# Fitting a nanobody to a helical face of Cas8a1

How does a binder hold a surface where greasy side chains lie among amides and charges? It must cover the nonpolar groups without leaving buried polar ones short of partners. That is the problem posed by this largely helical site on the CRISPR-associated protein Cas8a1/Cst1, subtype I-B/TNEAP, from Thermoanaerobacter sp. YS13. All structures here are predicted, and every verdict on binding is computed from them rather than measured.

The target, possibly one domain of the protein: MDEKWLWKMYFFGQELKKKFLSSKAENKITSLAYRLISALRIGDVNTFMNLIIRTYMSYNMEVPALFVSCINDRDNFCALGYSFVNGLLGTKKDEGVENSEEVVDNE

The starting nanobody, our first lead: QVQLVESGGGLVRPGGSLRLSCAASGSGGSILLMGWYRQAPGKQRELVARILDGGGTNYADSVKGRFTISRDNAKNAVYLQMNSLKPEDTAVYYCNAYENGKNFNKYWGQGTQVTVSS

Predicted starting complex, target first:
Amino acid sequence: MDEKWLWKMYFFGQELKKKFLSSKAENKITSLAYRLISALRIGDVNTFMNLIIRTYMSYNMEVPALFVSCINDRDNFCALGYSFVNGLLGTKKDEGVENSEEVVDNE
Amino acid sequence: QVQLVESGGGLVRPGGSLRLSCAASGSGGSILLMGWYRQAPGKQRELVARILDGGGTNYADSVKGRFTISRDNAKNAVYLQMNSLKPEDTAVYYCNAYENGKNFNKYWGQGTQVTVSS
């Protein structure tokens, strides 16, 4: 799997986070992330994508074609899905910050 | 393989109405999201309206109050009622669907022409 796809998924998560923040709905980020992680734990692509589509639709957003392509790569679904969730949470180990690593809490 | 067949396009005068229909066939699963996009010559394709299997809807600002999307889940069909049509609504209208099956696949219809002219 090309590392650029992990970074693109992380970026998509960050873009969605921006929408939550600008709409003053940051308190919903953790709830969404938990539901996404629950789907990832069991490889439930359909539940994962249903949550994504509904969330994007509520913000008048289109799910990027690259996102769909990444998710349909089922061998890498969990790694790519977790990268998206890390971007949404703004958590540690994002690929653009292995140089700045110590993110103890995220907003 | 999902196939989308649009119908209901045509020529109409400003202020008139049209109803577009799109039926999906060949689905091995459920169709989560159905919708309509449009493309005028020389312009980018744009969202018109979309509807989830549970009934949640989303409209472009330019059509709110004039267009109504609906769907029949038993028929896997989506409809667009277009009222108070304006010349700027002239475009090819494409049906779109996301299938919730083995993969998430997005499907497009062939398009139906809507022309609003006096």

Residues are numbered sequentially along each chain, without an antibody numbering scheme. Substitutions are always in the binder.

## 1. Position 50

Problem: What happens when we change arginine 50 to tyrosine in CDR2?

Solution: The candidate ranks worse. Arg50 lies against the target's Met57, hydrogen-bonds to the Met61 backbone and forms a salt bridge with Glu62. With tyrosine, no reliable binding arrangement emerges, perhaps because a rigid, neutral ring cannot do all those jobs. Arginine stays.

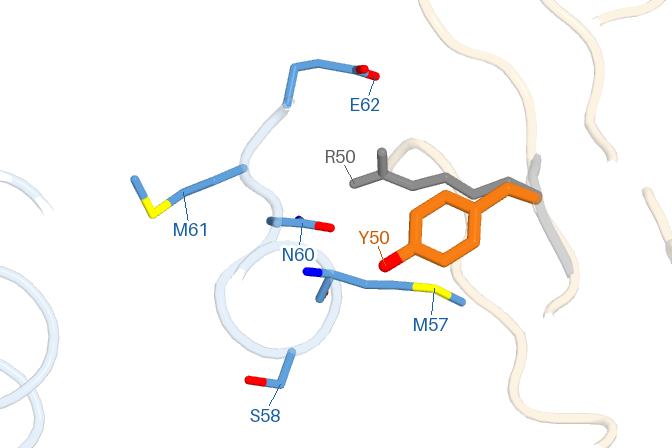
Arginine 50 to tyrosine, overlaid on the lead's pose near target Met57, Met61 and Glu62, with the old side chain gray, the new orange and target residues blue. Only one of the repeated predictions is pictured each time, with dashes for its possible hydrogen bonds; the text goes by what most predictions agree on, which may be fewer bonds.

## 2. Positions 32 and 53

Problem: Suppose we change leucine 32 to alanine in CDR1 and aspartate 53 to glycine in CDR2?

Solution: The pair is expected to hurt. Leu32 rests on the target's Asn50 and Ile53, while Asp53 has no consistent partner. The candidate's placement is uncertain; lost leucine bulk or a looser CDR2 could be responsible. Neither is kept.

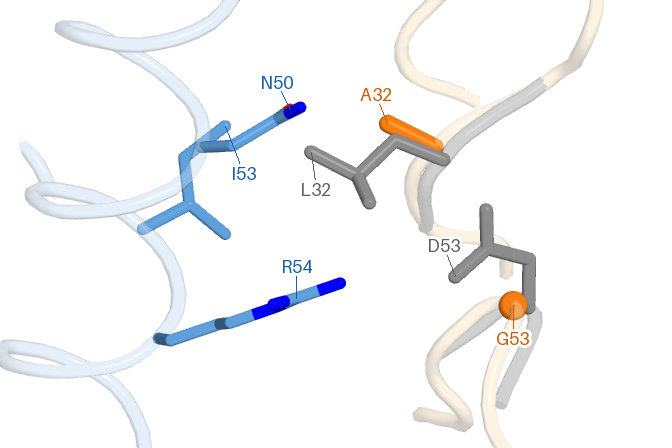
Leucine 32 to alanine and aspartate 53 to glycine, overlaid on the lead's pose near target Asn50, Ile53 and Arg54.

## 3. Position 53

Problem: What about aspartate 53 to glutamate, the same charge with a longer reach?

Solution: This is predicted to impair binding and is dropped. Asp53 has no stable contact to lose, yet the glutamate version cannot be placed reliably. The contacts do not explain why.

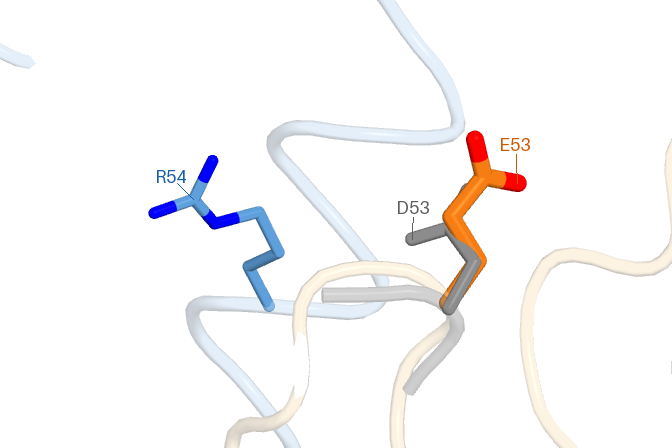
Aspartate 53 to glutamate, with target Arg54.

## 4. Position 101

Problem: How does glycine 101 to lysine fare in CDR3?

Solution: It is inferior by the score. Gly101 has no regular target partner, and lysine leaves the docking uncertain. The loop may need glycine's backbone freedom, though the contacts cannot tell us. Glycine remains.

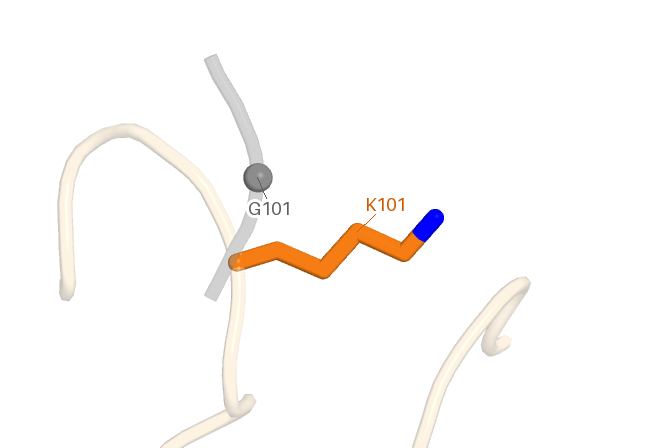
Glycine 101 to lysine, with no target residue near enough to draw.

## 5. Position 106

Problem: And lysine 106 to tyrosine, toward the end of CDR3?

Solution: The candidate is expected to be a stronger binder and becomes the current lead. Lysine makes no lasting contact, whereas tyrosine hydrogen-bonds to the target's Val63 backbone and leans on Val68. A ring with a hydroxyl seems well suited to nonpolar surface beside exposed backbone.

Elsewhere, the binder's Leu33 gains contact with Met57, Asp53 forms a salt bridge with Arg54, and Phe104 replaces Asn103 against Asn72. The binder's Asn100 loses a hydrogen bond to Asn46.

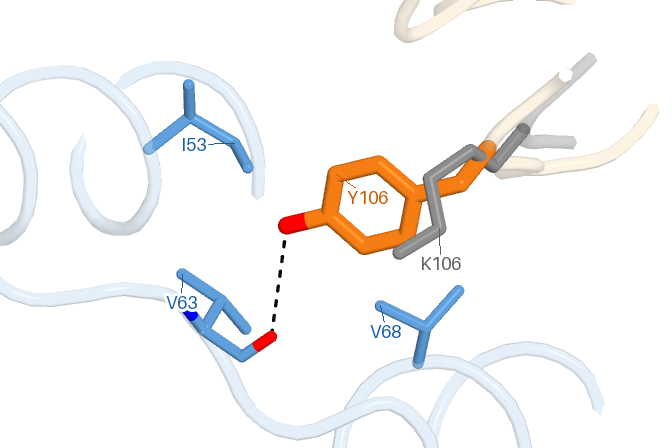
Lysine 106 to tyrosine, with target Ile53, Val63 and Val68.

## 6. Positions 50 and 106

Problem: What if we combine arginine 50 to tyrosine with tyrosine 106 to isoleucine?

Solution: This ranks far worse, and both are discarded. No dependable complex is predicted. Isoleucine cannot supply Tyr106's hydrogen bond to the target's Val63, and Arg50's contacts with Met57 and Met61 are also at stake, so we cannot divide the blame.

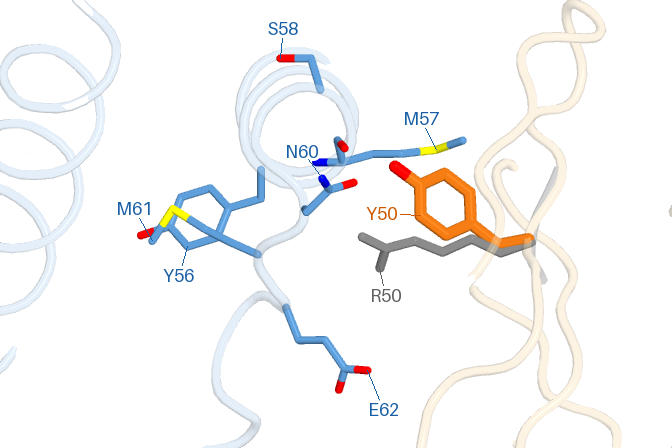
Arginine 50 to tyrosine, overlaid on the lead's pose near target Met57, Met61 and Glu62.

## 7. Positions 56 and 104

Problem: What follows from glycine 56 to isoleucine in CDR2, plus phenylalanine 104 to isoleucine in CDR3?

Solution: The pair is expected to hurt badly and is set aside. Gly56 only grazes the target's Met57, but Phe104 nestles among Val45, Asn46, Met49, Ile71, Asn72 and Arg74. The candidate finds no convincing position. Isoleucine might crowd CDR2, or fit poorly where a flat ring sat.

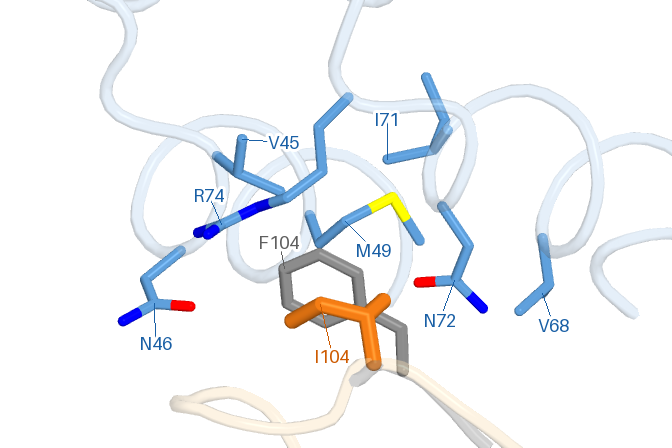
Phenylalanine 104 to isoleucine, with target Val45, Asn46, Met49, Ile71 and Asn72.

## 8. Position 104

Problem: How does phenylalanine 104 to histidine compare?

Solution: It is predicted to improve binding and becomes the current lead. Like phenylalanine, histidine sits against the target's Val45, Asn46 and Met49 and bonds to Asn72 through its backbone. It touches fewer neighbours but adds a hydrogen bond to Asn46, suggesting that this partly polar niche prefers a polar ring. The binder's Tyr106 also settles against Val63.

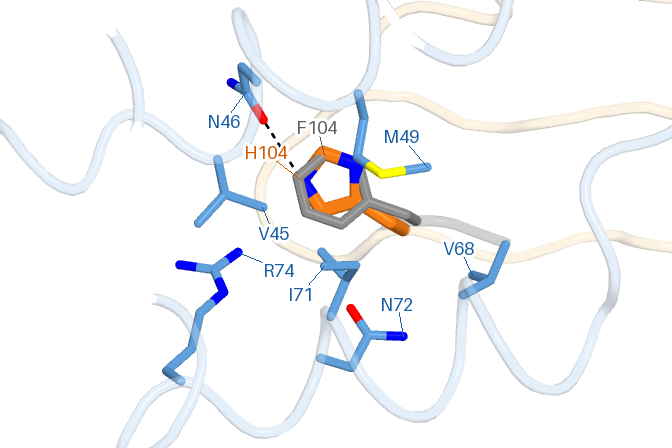
Phenylalanine 104 to histidine, with target Val45, Asn46, Met49 and Asn72.

## 9. Positions 50 and 100

Problem: Suppose we change arginine 50 to lysine and, in CDR3, asparagine 100 to tyrosine?

Solution: We expect a weaker binder, so neither stays. Lysine preserves the contacts with the target's Met57 and Met61. Tyr100 rests on Asn46 but lacks the hydrogen bond that Asn100 makes to that residue's backbone in the current lead. The binder's Gly101 gains a bond to Asn46, while Leu33 leaves Met57. Either substitution could be at fault.

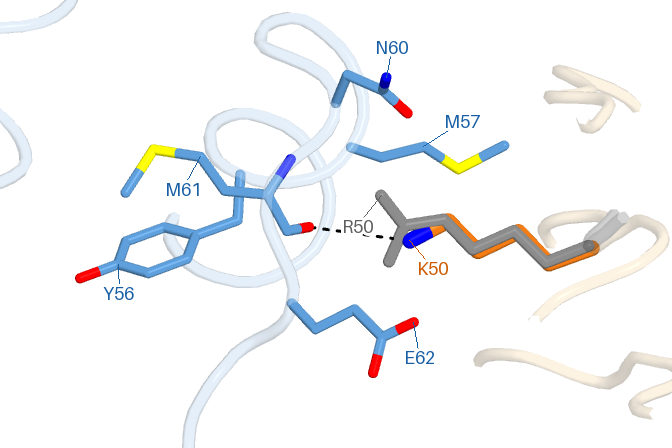
Arginine 50 to lysine, with target Met57, Met61 and Glu62.

## 10. Positions 100 and 103

Problem: What do asparagine 100 to serine and asparagine 103 to glutamine do in CDR3?

Solution: Together they rank better, and both enter the current lead. Serine gives up the hydrogen bond to the target's Asn46 and merely brushes it. Asn103 scarcely reaches Asn72, but the longer glutamine lies against it and hydrogen-bonds to it. The binder's Gly101 backbone gains a bond to Arg74, while Tyr106 stops pressing on Val63. Glutamine's reach is a plausible cause, but it is not tested alone.

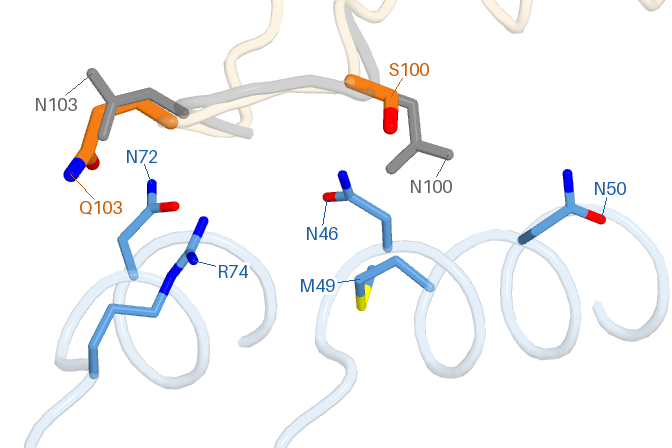
Asparagine 100 to serine and asparagine 103 to glutamine, with target Asn46, Asn72 and Arg74.

## 11. Position 104

Problem: In this altered loop, what if we revert histidine 104 to phenylalanine?

Solution: The candidate is far inferior by the score. Phenylalanine still meets the target's Val45, Asn46 and Met49, but loses the Asn46 hydrogen bond and the Ile71 contact. The binder's Gln103 also loses its bond to Asn72, and Tyr106 leaves Val68. Histidine, which stays, may help align the whole loop.

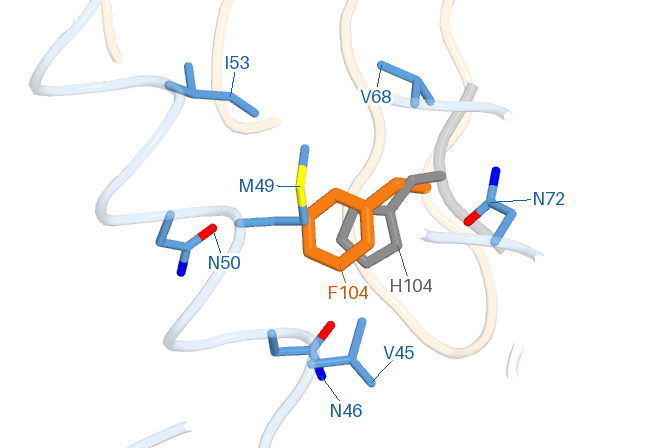
Histidine 104 to phenylalanine, with target Val45, Asn46, Met49 and Asn72.

## 12. Position 50

Problem: How about arginine 50 to methionine, long and flexible but uncharged?

Solution: This is predicted to impair binding severely, and no trustworthy pose results. Methionine could in principle cover the target's Met57, but its side chain cannot donate a hydrogen bond to the Met61 backbone. A long, positively charged donor appears preferable, and arginine stays.

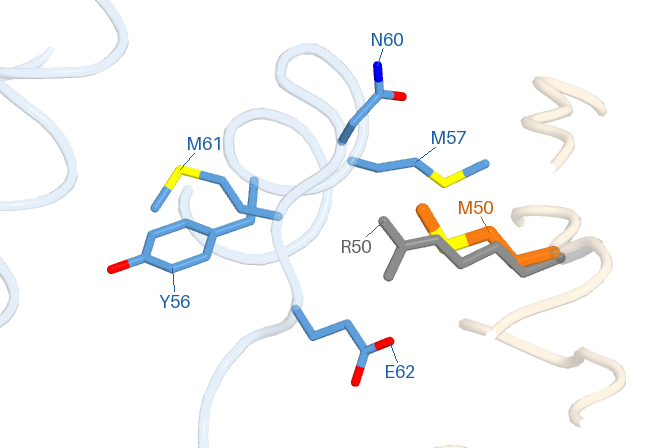
Arginine 50 to methionine, overlaid on the lead's pose near target Met57, Met61 and Glu62.

## 13. Position 32

Problem: What happens with leucine 32 to glycine in CDR1?

Solution: We expect a much weaker binder, so leucine is retained. Its contacts with the target's Asn50 and Ile53 vanish, and the binder's Leu33 loses Met57. Leucine probably both covers the helix and steadies its own loop.

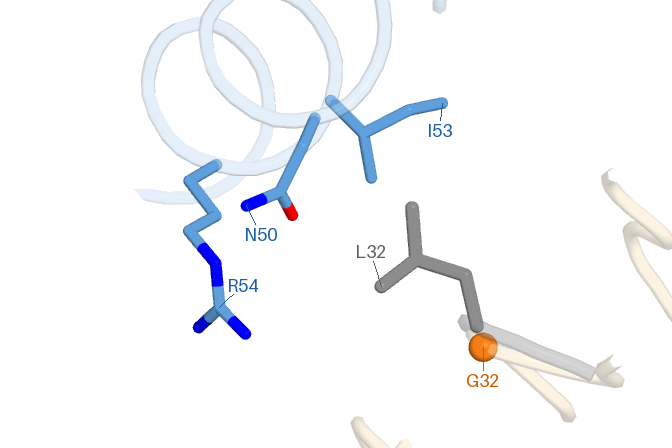
Leucine 32 to glycine, with target Asn50, Ile53 and Arg54.

## 14. Position 103

Problem: What does glutamine 103 to aspartate bring to CDR3?

Solution: It ranks worse and is dropped. Glutamine hydrogen-bonds to the target's Asn72, whereas aspartate only skims Asn72 and Arg74, forming no salt bridge. The binder's Gly101 also loses its bond to Arg74. Reach seems more useful here than negative charge.

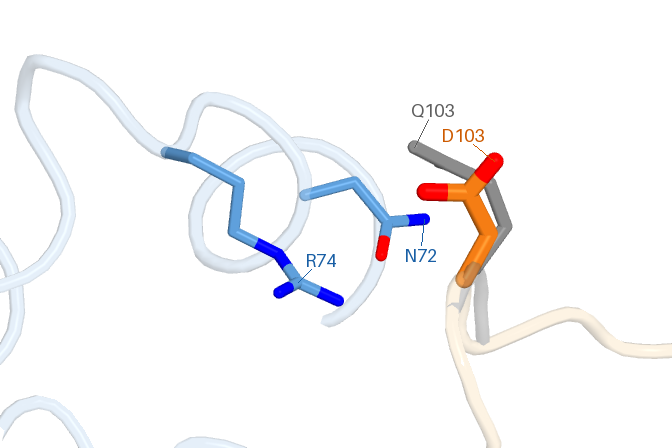
Glutamine 103 to aspartate, with target Asn72 and Arg74.

## 15. Positions 53 and 101

Problem: What of aspartate 53 to tryptophan together with glycine 101 to threonine?

Solution: The pair is expected to hurt greatly, and neither is kept. In the current lead, Asp53 pairs with the target's Arg54 and the Gly101 backbone bonds to Arg74. The candidate's orientation is unresolved. Tryptophan removes a charge and threonine restricts the backbone, and either might matter.

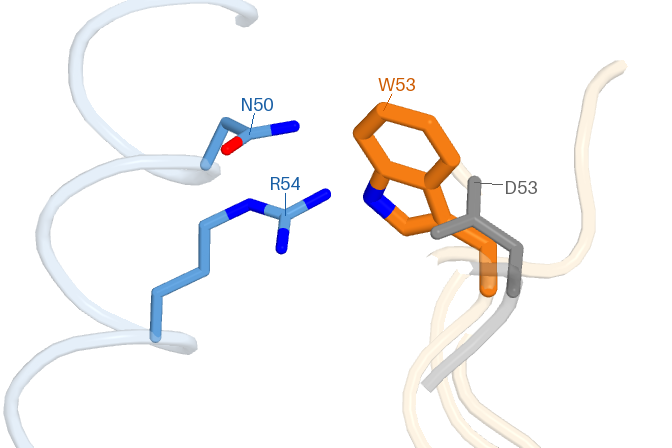
Aspartate 53 to tryptophan, overlaid on the lead's pose near target Asn50 and Arg54.

## 16. Positions 28 and 52

Problem: How do glycine 28 to threonine in CDR1 and leucine 52 to methionine in CDR2 fare?

Solution: The candidate is superior by the score, and both are kept. Position 28 has no persistent target contact before or after. Leu52 touches only the target's Met57, while the longer methionine spans Ile53, Arg54 and Met57. Meanwhile the binder's Leu32 loses Ile53, and Asp53 loses its salt bridge to Arg54. Broader helix coverage may explain the gain, though threonine could contribute indirectly.

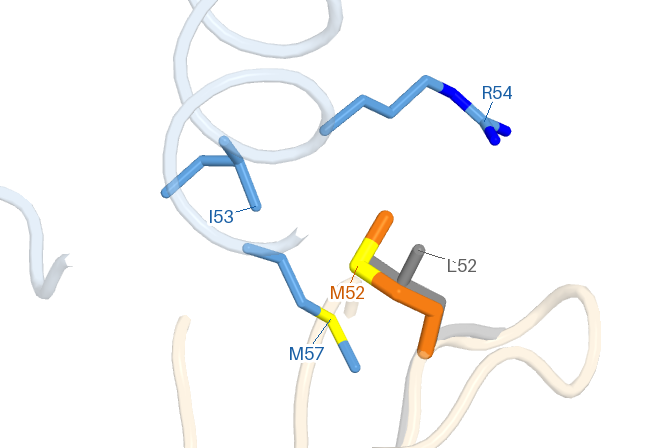
Leucine 52 to methionine, with target Ile53, Arg54 and Met57.

## What the target asks of a binder

Candidate 16 is the best overall. It ranks far better than the start, and its interface is predicted with confidence. It carries Thr28, Met52, Ser100, Gln103, His104 and Tyr106.

Its sequence: QVQLVESGGGLVRPGGSLRLSCAASGSTGSILLMGWYRQAPGKQRELVARIMDGGGTNYADSVKGRFTISRDNAKNAVYLQMNSLKPEDTAVYYCNAYESGKQHNYYWGQGTQVTVSS

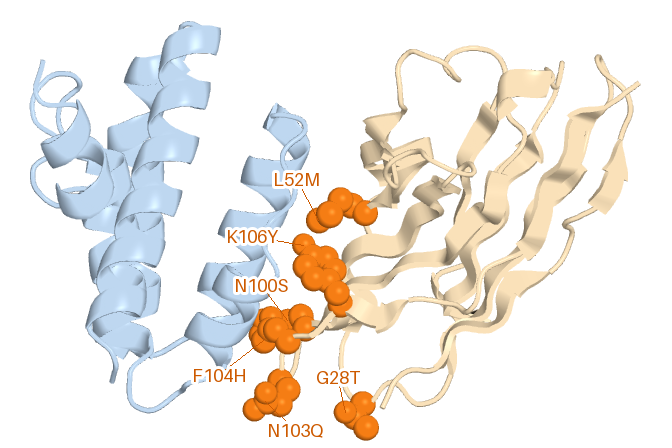
The final complex, with the target pale blue, the binder pale orange and side chains that differ from the start as orange spheres.

The predictions favor covering the target's Met57 with the binder's Leu33, Arg50, Met52 and Asn58, and its Ile53 with Met52 and Tyr98. Position 50 does best with arginine, whose long side chain also reaches the Met61 backbone. The binder's framework Tyr37 hydrogen-bonds to Glu62.

In CDR3, they favor side chains that combine close fit with a hydrogen bond: glutamine at 103 for the target's Asn72, histidine at 104 for the niche around Val45, Asn46 and Met49, and tyrosine at 106 for Val63 and Val68. The backbone of the binder's Gly101 and Lys102 holds Arg74.

They argue against tyrosine or methionine at binder position 50, aspartate at 103 and a return to phenylalanine at 104. They also discourage shrinking Leu32 or replacing Asp53 or Gly101, although the final contacts do not fully explain those preferences.